# Reshaping a nanobody against an HD domain-containing protein

A lysine projects from a helix of the target, an HD domain-containing protein from Clostridiaceae. It offers a binder both a charged tip for pairing with acids and a hydrocarbon stem for nonpolar contact.

Target sequence: MNKESKLMLSALNFEEGHNRRSNHILKVYALAKTIADCEGLSEKEKLVLHASAILHDIGIKICKEKYGDASQELQRKEAPLLAREFLKNAGYEEKAIHRILYLIKMHHSYEKIDRMDFQILVEADLMINVFEEGYYEIGLDRMKEIIKTRTGKDLLHNFLKTKLIS

Starting nanobody: QVQLQESGGGLVQAGGSLRLSCAASAAIFRIYTMGWYRQAPGKERAAAAAADPEGDTYAADSVKGRFTISRDNAKNTVYLQMNSLKPEDTAVYYCAATSDGLGVVLYWGQGTQVTVSS

Structure prediction before any mutation:
Amino acid sequence: MNKESKLMLSALNFEEGHNRRSNHILKVYALAKTIADCEGLSEKEKLVLHASAILHDIGIKICKEKYGDASQELQRKEAPLLAREFLKNAGYEEKAIHRILYLIKMHHSYEKIDRMDFQILVEADLMINVFEEGYYEIGLDRMKEIIKTRTGKDLLHNFLKTKLIS
Amino acid sequence: QVQLQESGGGLVQAGGSLRLSCAASAAIFRIYTMGWYRQAPGKERAAAAAADPEGDTYAADSVKGRFTISRDNAKNTVYLQMNSLKPEDTAVYYCAATSDGLGVVLYWGQGTQVTVSS
């Protein structure tokens, strides 16, 4: 079983069938893979991005259990520690782990986006959150500022077209 | 327009009980983790308890075993049952609707005062 499949199964098992969190993992992973392929990311970049997408919200459960709260600050504290164990057990190498943990830690800090792996993670996560929750906190104008890839812009356009028509 | 409406606060003696209620619109209630935060005088607002749409419940360590959160999906209302109240539970209690995916509270209630006298 390849590392990525092992990682996905480990994350889904950790969520213990929690419907919303399990579905979110699958949706963000699928969208991140799609955007990355269309944008021509290298296999090395994809390896980092795919693992980050699988694990980006892994801290929510533990934060809620420990604190009764899953704020961005609490997740930044807890998620890297947990994600490191998942990545080591799945056989990821330390250099990849270092980058993946940075993406997981900082995925809500949009001013920290430095490379295409991080950019695409944020685009996929943001659009899936909007699909799941509707549009309340970020604002459409802000989404247009954050989403920069051609693929991401096209996807956002299709989302807006549906909202305007319906 | 008011998105979250709290009620049930008041004055109670130590050892007593109170039940807070928070009504929300169906759209908010169905999507978001509903919860309670509290702000004691001179302190930062902190989480007390939460219940997600799937029915899982959570509580901060400081209130575990004493506070119970529950959801009434028919009334789009979340309740906080507060038992064995202590003077340090004195705070303004805020209902909150949280996006777990974004890691932020999207909607806050107006707050209700709970005062526990010794």
């Amino acid at each position: 079983m390849n590392k990525e499949s092992k990682l996905m199964l480990s994350a889904l098992n950790f969520e213990e069938g929690h419907n919303r969190r399990s579905n979110h993992i699958l949706k963000v992973y699928a969208l991140a893979k799609t955007i990355a392929d269309c944008e021509g990311l290298s296999e090395k970049e994809k390896l980092v991005l795919h693992a980050s997408a699988i694990l980006h919200d892994i801290g929510i459960k533990i934060c809620k259990e420990k604190y009764g709260d899953a704020s961005q600050e609490l997740q930044r504290k807890e998620a890297p520690l947990l994600a490191r164990e998942f990545l080591k057990n799945a056989g990821y190498e330390e250099k990849a782990i270092h980058r993946i943990l940075y993406l997981i830690k900082m995925h809500h800090s949009y001013e920290k986006i430095d490379r295409m792996d991080f950019q695409i993670l944020v685009e996929a996560d943001l659009m899936i959150n909007v699909f799941e929750e509707g549009y309340y906190e970020i604002g459409l104008d802000r989404m247009k500022e954050i989403i920069k890839t051609r693929t991401g812009k096209d996807l956002l356009h299709n989302f807006l077209k549906t909202k305007l028509i319906s | 327009q008011v998105q979250l409406q709290e009620s049930g606060g008041g004055l109670v003696q130590a050892g007593g009980s109170l039940r807070l209620s928070c009504a929300a619109s169906a759209a908010i209630f169905r999507i978001y983790t509903m919860g309670w935060y509290r702000q004691a005088p001179g302190k930062e607002r902190a989480a007390a308890a939460a219940a997600d749409p799937e029915g899982d419940t959570y509580a901060a360590d400081s209130v575990k075993g004493r506070f119970t959160i529950s959801r009434d999906n028919a009334k789009n209302t979340v309740y906080l049952q507060m038992n064995s109240l202590k003077p340090e539970d004195t705070a303004v209690y805020y209902c909150a609707a949280t996006s777990d995916g974004l890691g932020v509270v999207l909607y806050w209630g107006q707050g209700t005062q709970v005062t526990v006298s010794s």

Numbering runs sequentially along each chain, not by an antibody scheme. Every structure and binding outcome here is computed, and none comes from measurement.

In the starting model, that lysine, Lys64, meets the binder's Thr33, Asp52, Tyr58 and Asp100. The backbone of the binder's CDR3 loop hydrogen-bonds to target Gln72 and His108, while CDR1 rests against target Glu133. Each variant is built on and compared with the current lead, initially this design.

## Asp100 to Trp, Gly101 to Lys, Tyr107 to Val

For these three CDR3 swaps, the predicted verdict is a large loss. Trp100 spreads over target Arg20, Arg21 and His24 but gives up the salt bridge to Lys64. Lys101 pairs with target Asp57 and Asp125, while position 107 stays unengaged. Binder Leu102 loses its backbone bond to target Gln72, so the new contacts may cost more than they return.

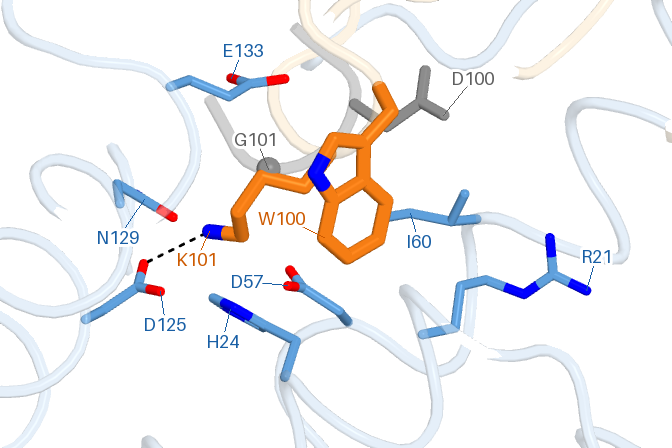
Gly101 to Lys and Asp100 to Trp, with old side chains gray, new ones orange and target residues, including His24, Asp57 and Asp125, blue. Only one of the repeated predictions is pictured each time, with dashes for its possible hydrogen bonds; the text follows the consensus of the predictions, so the two can differ.

## Asp100 to Ile, Leu102 to Thr, Gly103 to Leu

With Ile100, Thr102 and Leu103 in CDR3, predicted affinity worsens sharply. No reliable pose emerges, so the new contacts are unknown. Isoleucine cannot keep the salt bridge to target Lys64, and replacing glycine may strain the backbone that bonds to target Gln72.

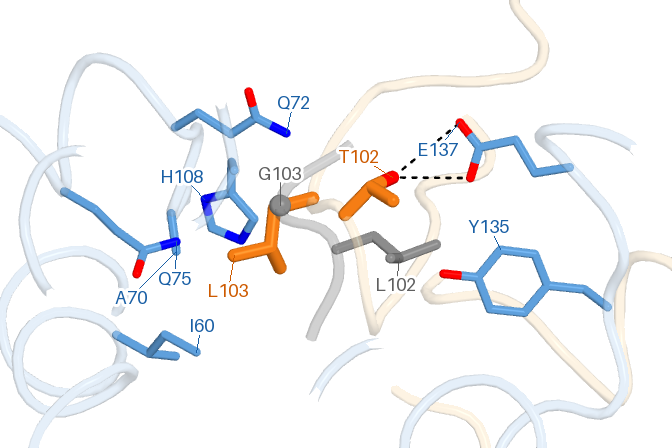
Leu102 to Thr and Gly103 to Leu, with target Gln72, Gln75 and His108.

## Gly101 to Trp, Leu102 to Tyr, Val104 to Lys

Should these CDR3 swaps be made, recognition of the target is expected to improve. Trp101 keeps glycine's backbone bond to target His108, lays its ring among Arg20, Arg21, His24, Ile60, Asn129 and Glu133, and hydrogen-bonds to Glu132. Tyr102 retains the backbone bond to target Gln72 and adds packing against Leu126, Asn129, Glu137 and Ile138. Lys104 gains a salt bridge to target Glu137.

Together they appear to fill open space while preserving the loop's anchors. All three carry forward in the current lead.

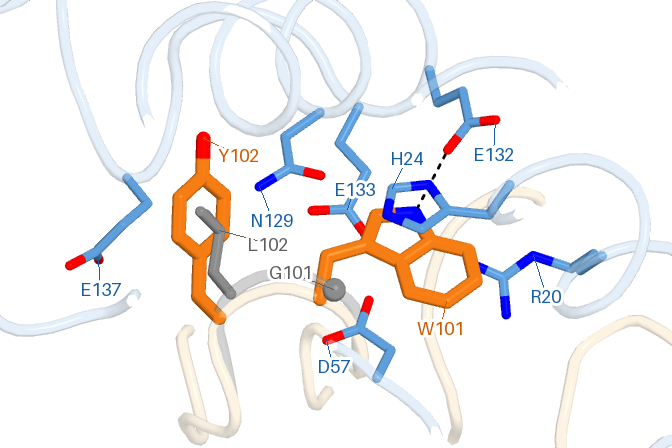
Leu102 to Tyr and Gly101 to Trp, with target His24, Asn129, Glu132 and Glu137.

## Glu54 to His, Asp100 to Glu

The computed verdict on His54 with Glu100 is a loss. In CDR2, His54 still touches target His18 and Asn19 but leaves Arg20. Glu100 keeps the bridge to target Lys64 and reaches Ile60, yet drops aspartate's bridge to Arg20. Withdrawal from that arginine may explain the result, though neither swap is isolated.

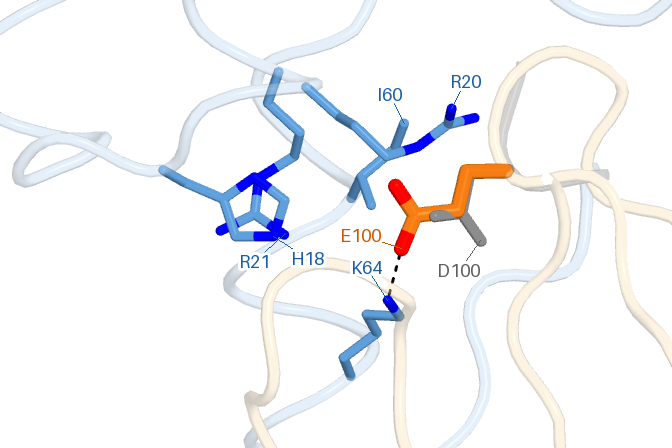
Asp100 to Glu, with target Arg20, Ile60 and Lys64.

## Ile31 to Tyr, Glu54 to Asp, Trp101 to Ser

With Tyr31, Asp54 and Ser101, modelled affinity falls steeply. Tyr31 stays against target Glu133 but loses the backbone bond to Arg20, while Asp54 hydrogen-bonds to target His18 and the Arg20 backbone. Ser101 retains only the backbone bond to target His108. The vanished tryptophan packing is the likeliest cause.

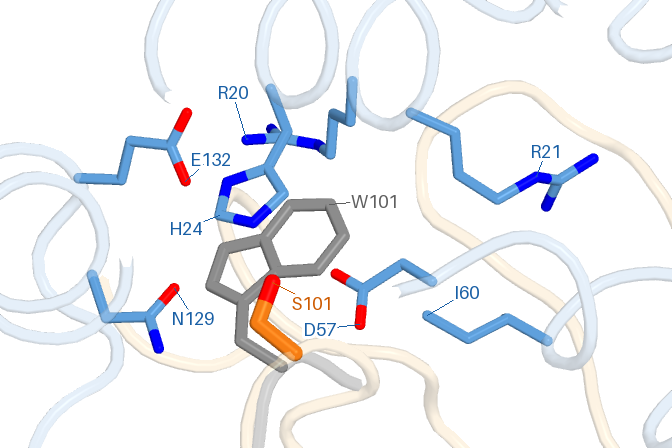
Trp101 to Ser, with target Arg21, His24, Ile60 and Glu132.

## Ile31 to Phe, Tyr102 to Leu, Lys104 to Glu

Should the binder take Phe31, Leu102 and Glu104, recognition is predicted to deteriorate greatly. The complex cannot be placed with confidence. Glu104 puts an acid where lysine pairs with target Glu137, and Leu102 removes the ring covering the same patch, so repulsion and poorer packing are plausible.

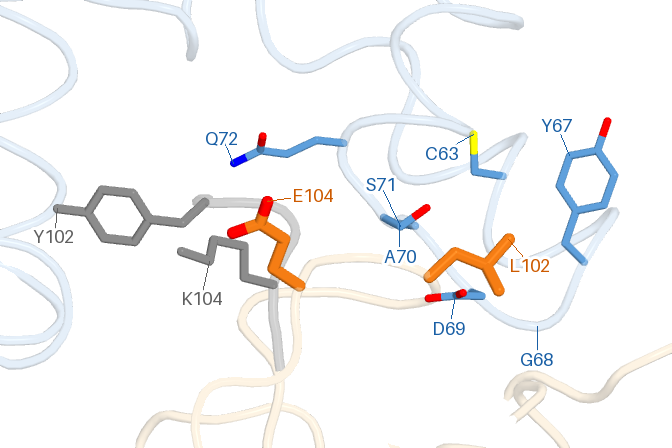
Tyr102 to Leu and Lys104 to Glu, overlaid on the earlier pose, with target Asp69, Ser71 and Gln72.

## Tyr58 to Met, Ser99 to Arg

For Met58 with Arg99, the predicted verdict is a loss. The binder adopts a different pose: position 58 in CDR2 leaves target Lys64 and Glu65 for Asp141, Arg142 and Glu145. Arg99 turns serine's hydrogen bond to target Glu133 into a salt bridge, which apparently does not compensate for the rearrangement.

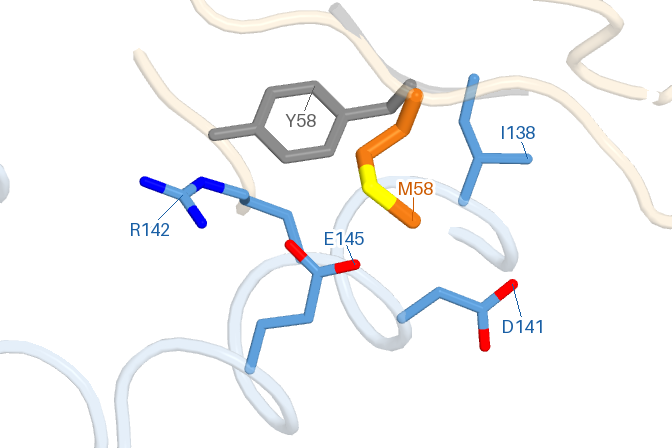
Tyr58 to Met, with the old binder overlaid on the new pose beside target Asp141, Arg142 and Glu145.

## Tyr32 to Glu, Tyr102 to His

With Glu32 and His102, predicted affinity is roughly maintained. Glu32 brings a like charge near target Glu133. His102 keeps hold of target Gln72, Asn129 and Glu137 but no longer reaches Leu126 or Ile138. A new salt bridge from binder Glu54 to target Arg20 may offset these costs. Neither swap is kept.

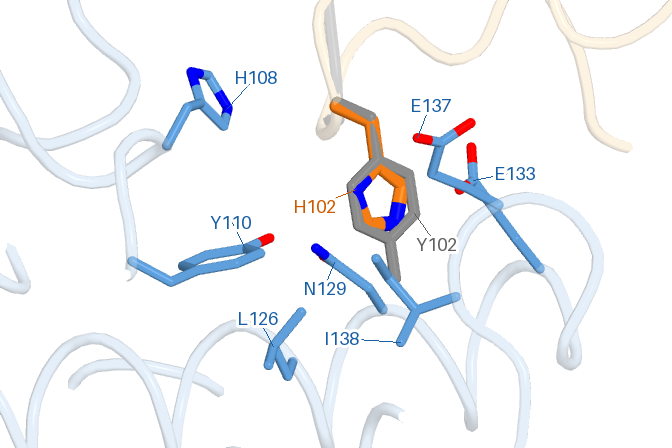
Tyr102 to His, with target Leu126, Asn129, Glu137 and Ile138.

## Ile31 to Leu, Asp52 to Glu, Tyr58 to Phe

Should Leu31, Glu52 and Phe58 be introduced, recognition is expected to improve. Glu52 in CDR2 keeps the hydrogen bond to target His18 and forms salt bridges to Arg21 and Lys64. Phe58 preserves tyrosine's packing against target Lys64 and Glu65, and Leu31 stays on target Glu133 without the backbone bond to Arg20.

The longer acid's reach is a plausible explanation, though the credit cannot be divided. This variant becomes the current lead.

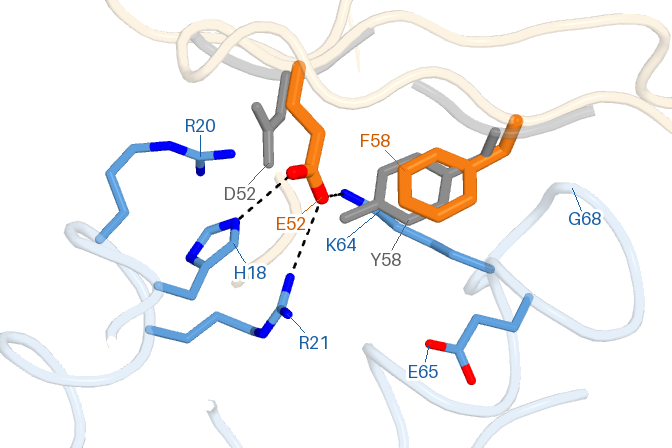
Asp52 to Glu and Tyr58 to Phe, with target His18, Arg21, Lys64 and Glu65.

## Glu52 to His, Asp100 to Thr, Gly103 to Asn

The computed verdict on His52, Thr100 and Asn103 is a large loss. No dependable pose is available, but the swaps remove acids that pair with target Arg20, Arg21 and Lys64, probably spoiling the charge match. Asn103 may also disturb the backbone pairing with target Gln72.

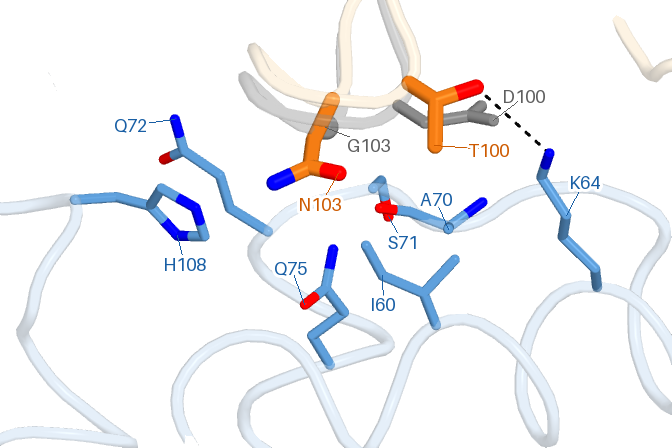
Gly103 to Asn and Asp100 to Thr, with target Ile60, Lys64 and Gln72.

## Leu31 to Val, Tyr32 to Ile, Tyr102 to Arg

With Val31, Ile32 and Arg102, modelled affinity worsens markedly. The placement is too uncertain to supply contacts. The smaller CDR1 side chains may cover target Glu133 less well, and arginine may be a poor substitute for a ring against target Leu126 and Ile138.

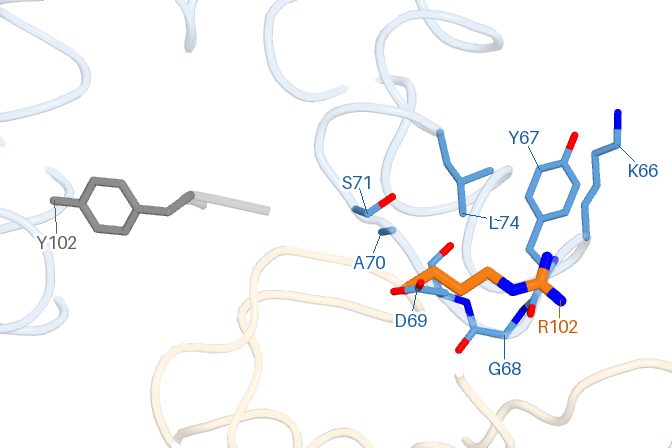
Tyr102 to Arg, overlaid on the earlier pose, with target Tyr67, Asp69 and Ser71.

## Asp56 to Ala, Phe58 to His

Should CDR2 take Ala56 and His58, recognition is predicted to deteriorate badly. Ala56 loses only a glancing contact with target His18, but His58 abandons the packing against target Lys64 and Glu65. The pose shifts, and binder Thr33 and Glu54 lose hydrogen bonds. A less polar ring may be needed to seat this loop.

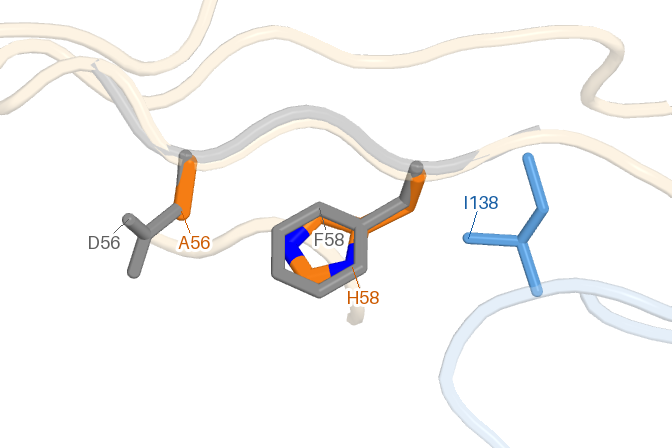
Phe58 to His and Asp56 to Ala, with the old binder overlaid on the new pose and target Ile138 drawn.

## Phe58 to Asn, Ser99 to Gly, Tyr107 to Thr

For Asn58, Gly99 and Thr107, the predicted verdict is a heavy loss. Asn58 touches target Lys64 but not Glu65, Gly99 forfeits the hydrogen bond to target Glu133, and Thr107 loses a faint contact with target Tyr136. Binder Asp100 gains a backbone bond to Glu133 but brings its own negative charge close. Several small costs may be adding up.

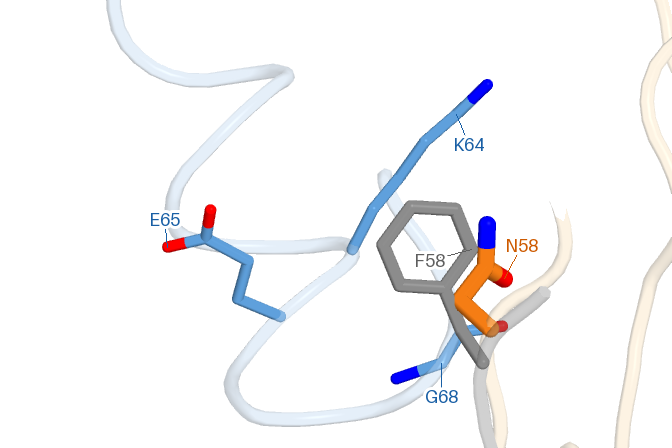
Phe58 to Asn, with target Lys64, Glu65 and Gly68.

## Phe58 to Tyr, Asp100 to Leu, Tyr102 to Phe

With Tyr58, Leu100 and Phe102, computed affinity drops sharply. Phe102 reproduces tyrosine's contacts, and Tyr58 still meets target Lys64, though not Glu65. Leu100 lies against target Arg20 and Ile60 but cannot form aspartate's salt bridges to Arg20 and Lys64. Since the ring swaps are conservative, the missing charge is the main suspect.

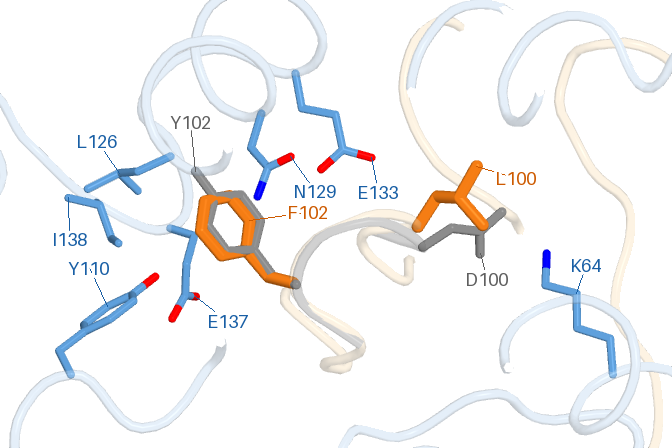
Tyr102 to Phe and Asp100 to Leu, with target Lys64, Leu126, Glu133 and Ile138.

## Glu54 to Met, Asp100 to Glu

Should Met54 and Glu100 be introduced, recognition is expected to improve. Met54 gives up glutamate's polar bonds to target Arg20 and its contact with His18, but still leans on the arginine. Glu100 bridges target Arg21 and Lys64, touches Ile60 and bonds through its backbone to Glu133. Both swaps are kept.

Glu100 also appears in the unfavorable His54 variant, where binder position 52 is still aspartate and the Arg21 bridge is absent. Its value therefore seems to depend on its neighbors.

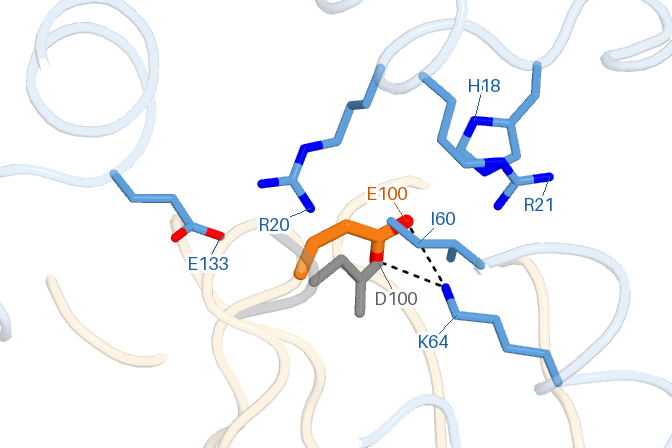
Asp100 to Glu, with target Arg21, Ile60, Lys64 and Glu133.

## The resulting design and the target's preferences

The Met54 and Glu100 variant is the best overall, with predicted binding far better than at the start. It also carries Leu31, Glu52, Phe58, Trp101, Tyr102 and Lys104.

Final sequence: QVQLQESGGGLVQAGGSLRLSCAASAAIFRLYTMGWYRQAPGKERAAAAAAEPMGDTFAADSVKGRFTISRDNAKNTVYLQMNSLKPEDTAVYYCAATSEWYGKVLYWGQGTQVTVSS

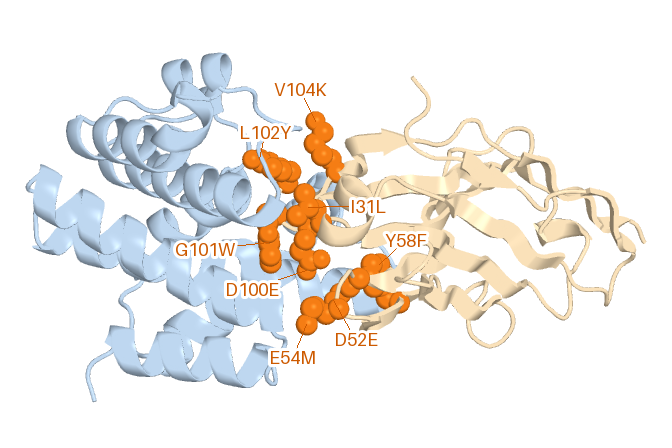
The final complex, with the target pale blue, the binder pale orange and side chains that differ from the start as orange spheres.

The predictions favor acids at binder positions 52 and 100, facing target Arg21 and Lys64, and a positive charge at 104, facing target Glu137. They favor tryptophan at 101 between the target's helices and a ring at 102 beside target Asn129 and Glu137, where histidine appears tolerable in place of tyrosine. Phenylalanine or tyrosine at 58 suits target Lys64, while binder Leu31, Tyr32 and Ser99 gather around target Glu133.

Because every variant combines swaps, the cautions are inferences. The predictions argue against removing the acid at binder position 100, shrinking Trp101, reversing the charge at 104, putting a small polar residue at 58, or replacing Gly103, whose backbone pairs with target Gln72.